A small protein surface that mixes aliphatic side chains and prolines with a histidine, a lysine and an aspartate poses a twofold problem: a binder must cover the nonpolar groups while accommodating the polar ones beside them. Here such a surface, on the carrier domain of the highly reducing polyketide synthase rstn3 from Aspergillus nomiae NRRL, was the target of an antibody Fv. All structures and binding outcomes below were computed predictions, and none was measured experimentally.

Target sequence: AVKVTTLGLILARFSKLVLLPVHKIDPGKALAHYGMDSMISAELKSWAWKEFTVDLPFLGLLDQSLTFDDLAEKVVALA

Starting Fv: VH: QVQLVQSGAEVKKPGASVKVSCKAFGYTFTKYSMHWVRQAPGQGLEWVGWIYLSSGLTNYAQKFQGRVTMTRDTSISTAYMELSRLRSDDTAVYYCARTSFSDDDEEIWGQGTMVTVSS VL: DIQMTQSPSSVSASVGDRVTIACRASESVSNYLNWYQQRPGKAPQLLIYAASSLASGVPSRFSGSGSGTDFTLTINSLQPEDFATYYCQQDLQSPFTFGGGTKLEIK

Co-folded model of the target and the binder:
Amino acid sequence: AVKVTTLGLILARFSKLVLLPVHKIDPGKALAHYGMDSMISAELKSWAWKEFTVDLPFLGLLDQSLTFDDLAEKVVALA
Amino acid sequence: QVQLVQSGAEVKKPGASVKVSCKAFGYTFTKYSMHWVRQAPGQGLEWVGWIYLSSGLTNYAQKFQGRVTMTRDTSISTAYMELSRLRSDDTAVYYCARTSFSDDDEEIWGQGTMVTVSS
Amino acid sequence: DIQMTQSPSSVSASVGDRVTIACRASESVSNYLNWYQQRPGKAPQLLIYAASSLASGVPSRFSGSGSGTDFTLTINSLQPEDFATYYCQQDLQSPFTFGGGTKLEIK
Repeated sequence: AVKVTTLGLILARFSKLVLLPVHKIDPGKALAHYGMDSMISAELKSWAWKEFTVDLPFLGLLDQSLTFDDLAEKVVALA
Repeated sequence: QVQLVQSGAEVKKPGASVKVSCKAFGYTFTKYSMHWVRQAPGQGLEWVGWIYLSSGLTNYAQKFQGRVTMTRDTSISTAYMELSRLRSDDTAVYYCARTSFSDDDEEIWGQGTMVTVSS
Repeated sequence: DIQMTQSPSSVSASVGDRVTIACRASESVSNYLNWYQQRPGKAPQLLIYAASSLASGVPSRFSGSGSGTDFTLTINSLQPEDFATYYCQQDLQSPFTFGGGTKLEIK
């Protein structure tokens, strides 16, 4: 569905930003577990606007408990 | 006793479809991803695709894009691979393989399902 | 697609020998390189992941080395149960391609 497609796009983008193959990323874990930082947050924020026309709060992306599944749901809700 | 049990051998005609199942025993099904790999008789291994068992997210090798569908039913701990518009060169043993996101977990393979496509 | 080239395609060796199998990637795969063993009529088994890490339960006579494009599987003190075909596989990017295989025959 729309959430699964959105999750796939998020994982693909994050994978390129942290140089970790997509199949090594557990979508139920926090982005912070895989090396989310302020530079990656800025990149994801900019990318989400271009990709989904969704404005993700910069500091919200740095939430240590935010998972890939959570982010996908948030993007779908805001789109 | 952790294992993957695949459905039995199939004989199909060109143009048909086949759906191979892979049932998981002895572990939490949705904690893993499942890869599908095939091997034509006397040939090497060929990666077909993977599925995240929790979300249903899939990724397929380009040569199978449009002909393969990978699904799962979490209520019965079973993954499926369906291949359509079968050709004689799709004749192969099809394997499912559970992998984890962490390198610590054991990789488990099913026993294989022979799919024969002939007229 | 990243192509994986194995050499040799087959090798014949005696129990106790040291055997080396090579795998070359058409572009860098960093350390995302796995080695599999497949005995006749059986499913493949993971031997080595991340180029050099030994999978659980695999005897220490197996080792892997390399990074980037050139990789090696080494079997020290070859045993009769090592008769099998060996495959390398990159898992950096889809499709996760395998090498053509190396058949190890025990004299």

Antibody residues are marked HC (heavy chain) or LC (light chain) and numbered sequentially along each chain, not by an antibody scheme. Each mutant was compared with the working design, the best obtained up to that point.

The first mutation, HC Y52R, replaced a CDR-H2 tyrosine that lay against target L11 and P27 and hydrogen-bonded to the backbone of target V22 and I25. Predicted affinity was far lower. The complex could not be modelled with confidence, but a charged guanidinium group probably suited this largely nonpolar patch poorly.

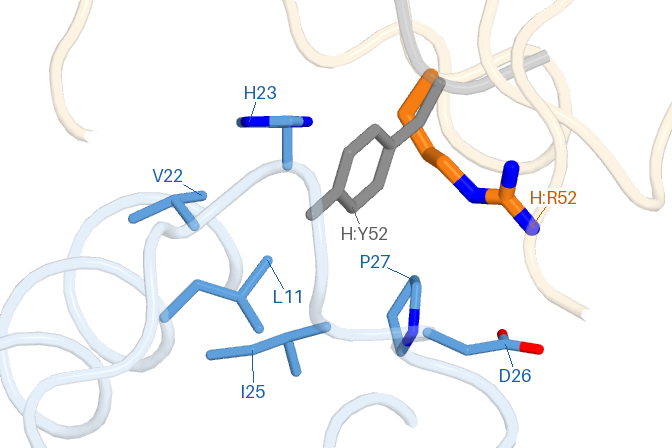
HC Y52R overlaid on the working design's pose, with the old side chain in gray, the new one in orange, and target L11, V22, H23, I25, D26 and P27 in blue. Each close-up shows one of several predicted models, with close polar atoms joined by dashes; a bond that most other predictions lack is treated as absent in the text.

LC D91W altered a CDR-L3 aspartate that formed a salt bridge with target K24 and engaged target H23 through packing and through backbone and side-chain hydrogen bonds. Computed binding went down sharply, and no reliable pose emerged. Loss of the charge pair, compounded by the bulk of an indole, was a plausible cause.

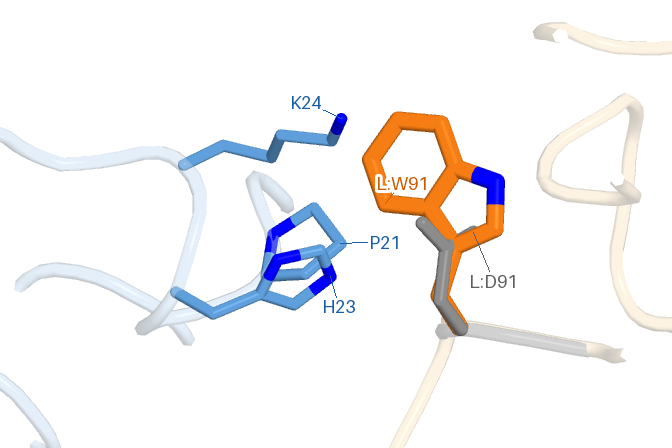
LC D91W overlaid on the working design's pose, with target P21, H23 and K24.

In CDR-H3, HC F101G removed a phenyl ring that rested along target K24, I25, D26 and P27. The mutant ranked lower. Its placement was uncertain, although glycine presumably left this stretch uncovered and made the antibody loop more flexible.

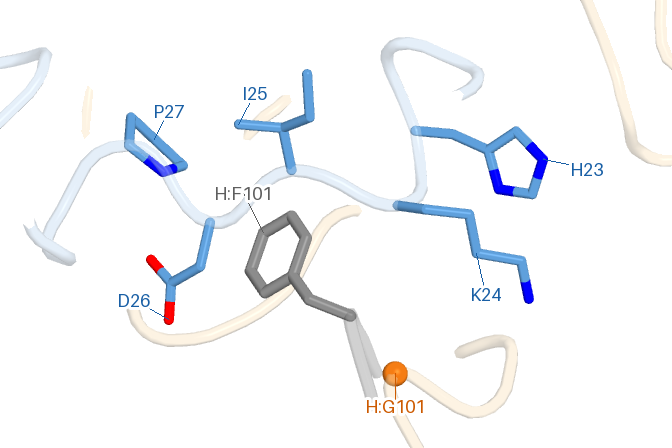
HC F101G superimposed on the working design's pose, beside target H23 through P27.

HC F101D exchanged the same ring, which spanned target K24 to P27, for a carboxylate. This was predicted to diminish binding greatly. No dependable contacts could be assigned, but the acid may have added repulsion from target D26 to the loss of packing, which would explain why it fared worse than glycine.

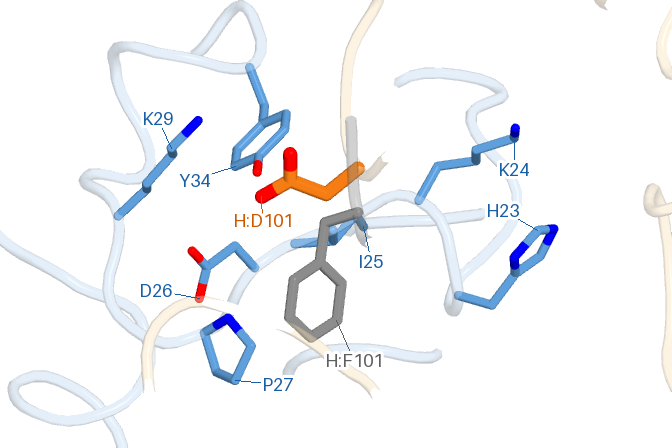
HC F101D with target H23 through P27, K29 and Y34.

HC Y52K put a lysine in place of the tyrosine covering target L11 and P27. The mutant ranked far lower and lacked a well-defined binding mode. As with arginine, the likely difficulty was stripping water from a charge next to hydrophobic side chains.

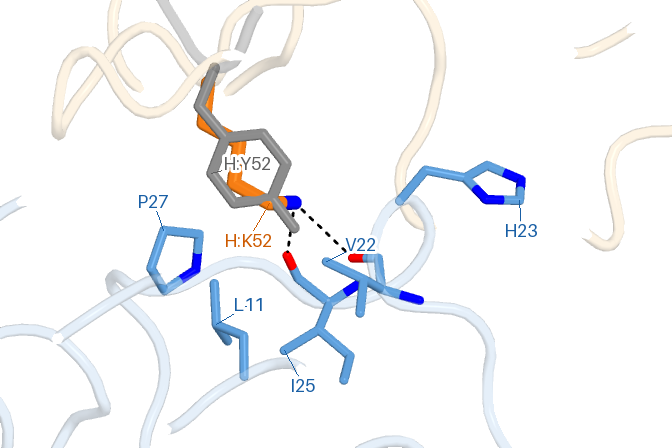
HC Y52K with target L11, V22, H23, I25 and P27.

With HC F101Q, a neutral amide replaced the ring lying across target K24 to P27. Predicted affinity was lower, and the pose remained unresolved. Glutamine restored some of the size that glycine lacked, so the position seemed to need a broad hydrophobic face as well as volume.

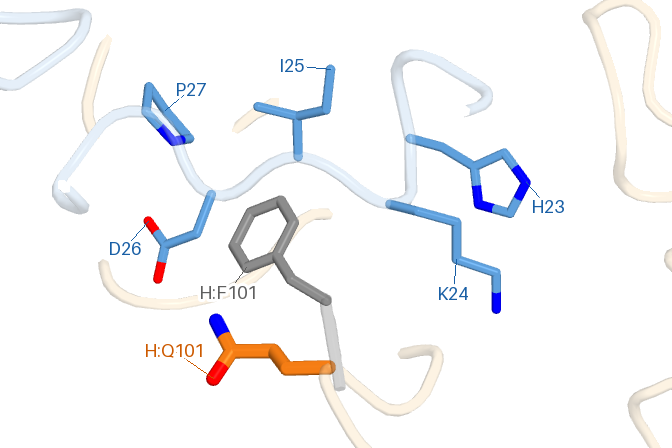
HC F101Q overlaid on the working design's pose, with target H23 through P27.

HC S55T added a methyl group to a CDR-H2 serine that only grazed target V4 and L7. Computed binding was essentially unchanged, and the serine was retained. Threonine did pack against target L7, but this small peripheral contact apparently contributed little.

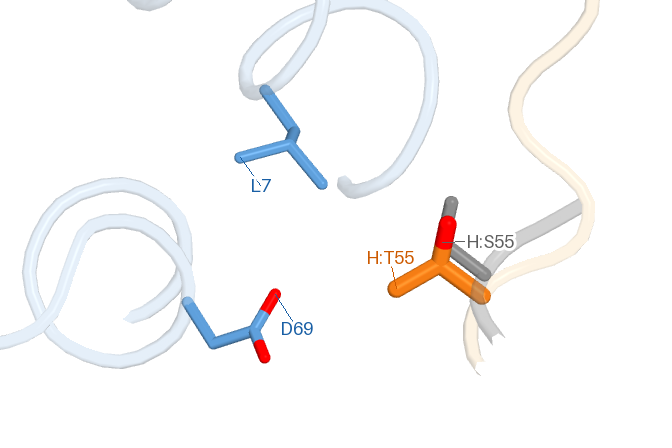
HC S55T with target L7 and D69.

HC Y52N substituted a short amide for the tyrosine that touched target L11 and P27 and bonded to the neighbouring target backbone. Computed binding fell steeply, with no trustworthy pose. Because asparagine is neutral, charge alone could not account for the losses at this position; too little nonpolar surface was probably also a liability.

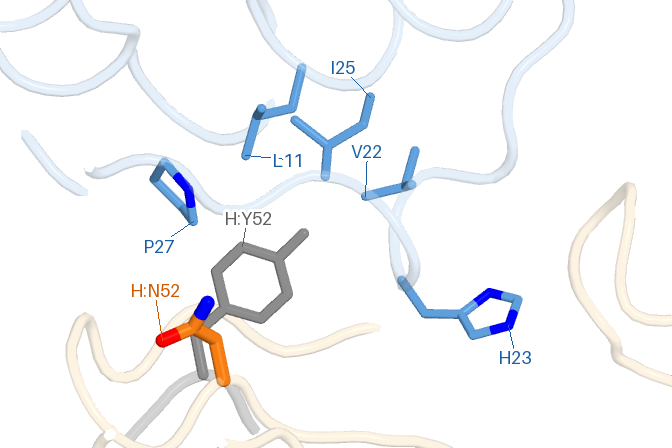
HC Y52N with target L11, V22, H23, I25 and P27.

In CDR-H1, HC S33L enlarged a serine that had no stable contact with the target. The mutation was predicted to boost binding greatly and was carried into the working design. Leucine packed against target H23, and HC W50 of CDR-H2, already touching target V22, gained a contact with that histidine too. The larger side chain appeared to fill a gap, enclosing the imidazole together with HC W50 and LC F96.

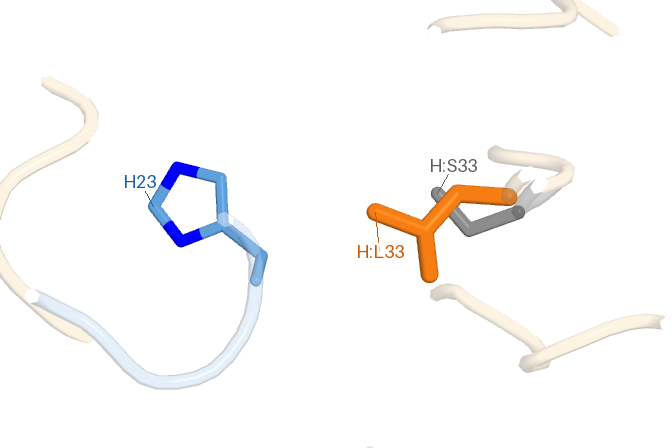
HC S33L with target H23.

HC Y52K was then made in the presence of HC L33, again removing the tyrosine from target L11 and P27. Predicted affinity was far below that of the new working design, and the mutant could not be placed reliably. Better packing around target H23 evidently did not offset the presumed cost of a charge here.

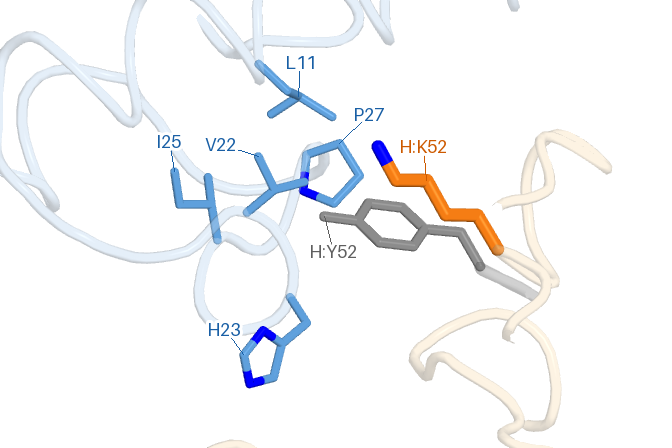
HC Y52K superimposed on the working design's pose, with target L11, V22, H23, I25 and P27.

HC K31N changed a CDR-H1 lysine that made no persistent target contact. The mutant ranked about level with the working design and was not kept. Asparagine made no lasting contact either, suggesting that this side chain lay outside the interface.

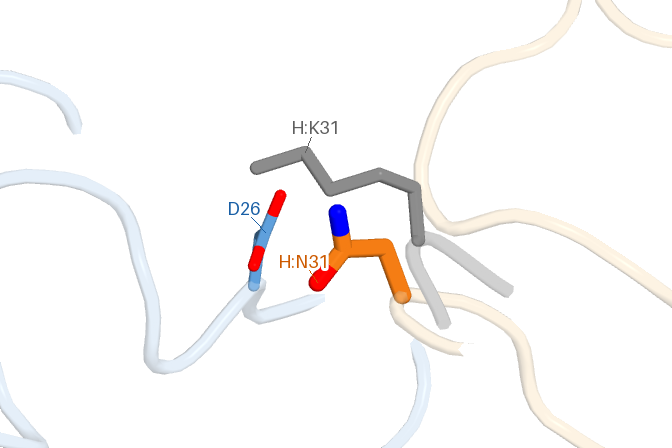
HC K31N with target D26.

LC D91Y introduced a phenol where the aspartate had held target H23 and paired with target K24. Computed binding went down. Tyrosine preserved the backbone hydrogen bond and packing with target H23, and HC F101 gained a backbone hydrogen bond to target K24. However, the salt bridge and the side-chain hydrogen bond were gone, and their loss probably outweighed the gain.

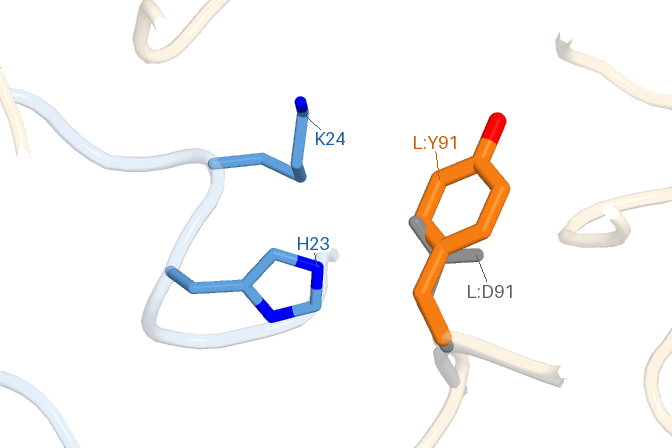
LC D91Y with target H23 and K24.

HC L33N swapped the leucine resting on target H23 for a polar residue of similar size. The mutant ranked far lower. Asparagine formed a hydrogen bond to the backbone of target H23 but no longer packed against that residue. Leucine's advantage therefore seemed to come from hydrophobic contact, which a hydrogen bond made in competition with water did not replace.

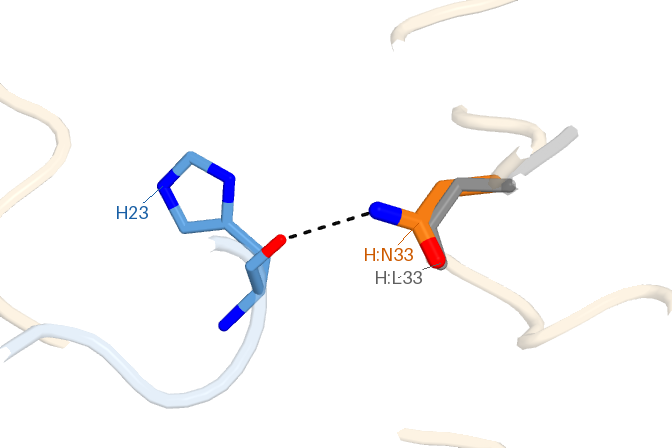
HC L33N with target H23.

HC Y52H placed a smaller ring at the tyrosine position, which contacted target L11, P27 and the backbone of target V22 and I25. Predicted affinity was about the same, and the working design stayed as it was. Histidine kept only the packing against target P27. This suggested that the tyrosine's hydrogen bonds were dispensable as long as a largely uncharged side chain covered the proline.

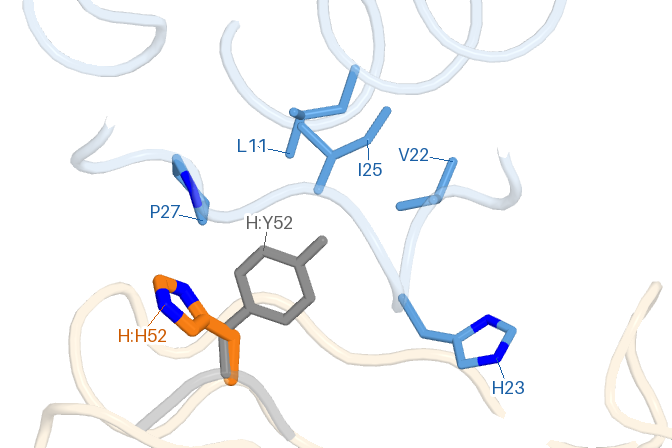
HC Y52H with target L11, V22, H23, I25 and P27.

LC D91T replaced the aspartate bridging target H23 and K24 with a small neutral residue. It was predicted to diminish binding. Only the backbone hydrogen bond to target H23 survived. With both small and large replacements ranking lower, the carboxylate itself was the likely asset.

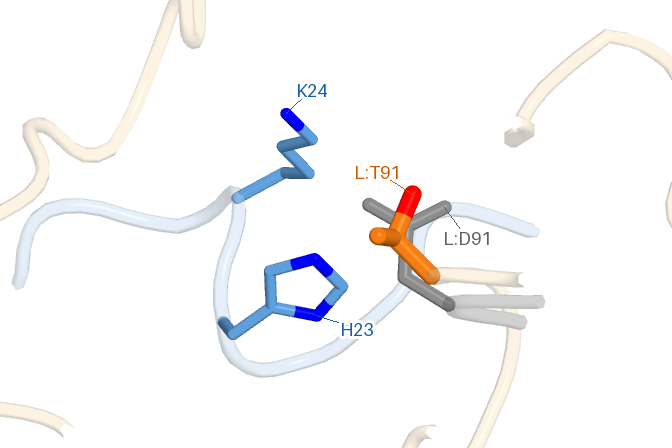
LC D91T with target H23 and K24.

HC Y52M offered a flexible thioether in place of the tyrosine that packed against target L11 and P27 and bonded to the backbone of target V22 and I25. Predicted affinity was higher, and the mutation entered the working design. Methionine gave up the hydrogen bonds but kept both nonpolar contacts. No new contact at this position explained the gain; the side chain may have fitted the patch more closely without having to bury a hydroxyl group.

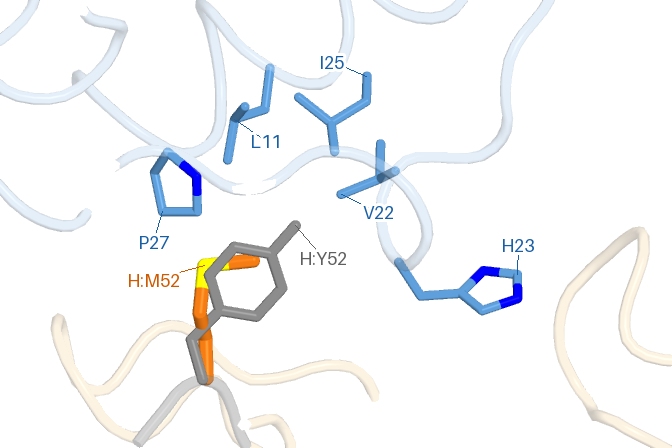
HC Y52M with target L11, V22, H23, I25 and P27.

The best design overall carried HC S33L and HC Y52M. It ranked far higher than the starting Fv, and its interface was modelled with confidence.

Final Fv: VH: QVQLVQSGAEVKKPGASVKVSCKAFGYTFTKYLMHWVRQAPGQGLEWVGWIMLSSGLTNYAQKFQGRVTMTRDTSISTAYMELSRLRSDDTAVYYCARTSFSDDDEEIWGQGTMVTVSS VL: DIQMTQSPSSVSASVGDRVTIACRASESVSNYLNWYQQRPGKAPQLLIYAASSLASGVPSRFSGSGSGTDFTLTINSLQPEDFATYYCQQDLQSPFTFGGGTKLEIK

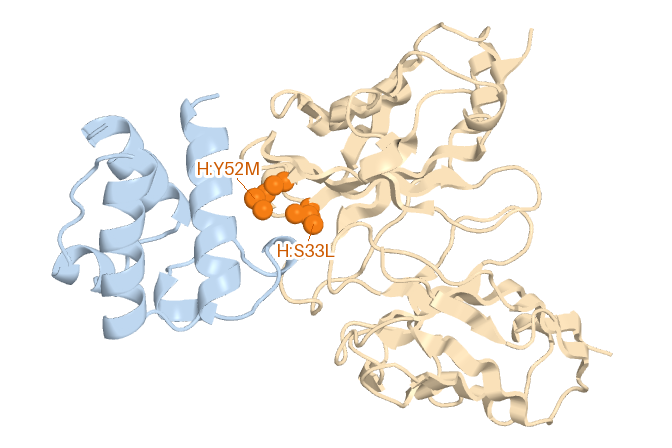
The whole final complex, with the target in pale blue, the Fv in pale orange, and the side chains introduced by HC S33L and HC Y52M as orange spheres.

Taken together, the predictions favored hydrophobic cover over target L11, H23 and P27, with acidic partners for target K24. Target H23 was best served by leucine at HC 33, alongside HC W50 and LC F96. At HC 52, methionine against target L11 and P27 was preferred, with tyrosine and histidine behind it, and at HC 101 phenylalanine along target K24 to P27 outranked every replacement tried. Aspartate was favored at LC 91, where it shared target K24 with HC D103. HC L57 on target V4 and G8, and LC Y32 on target P21 and K24, completed the interface, although these, like HC W50, HC D103 and LC F96, were never varied. The predictions argued against a positive charge or a short amide at HC 52, glycine or a polar residue (especially an acid) at HC 101, a small polar residue at HC 33, and removal of the carboxylate at LC 91.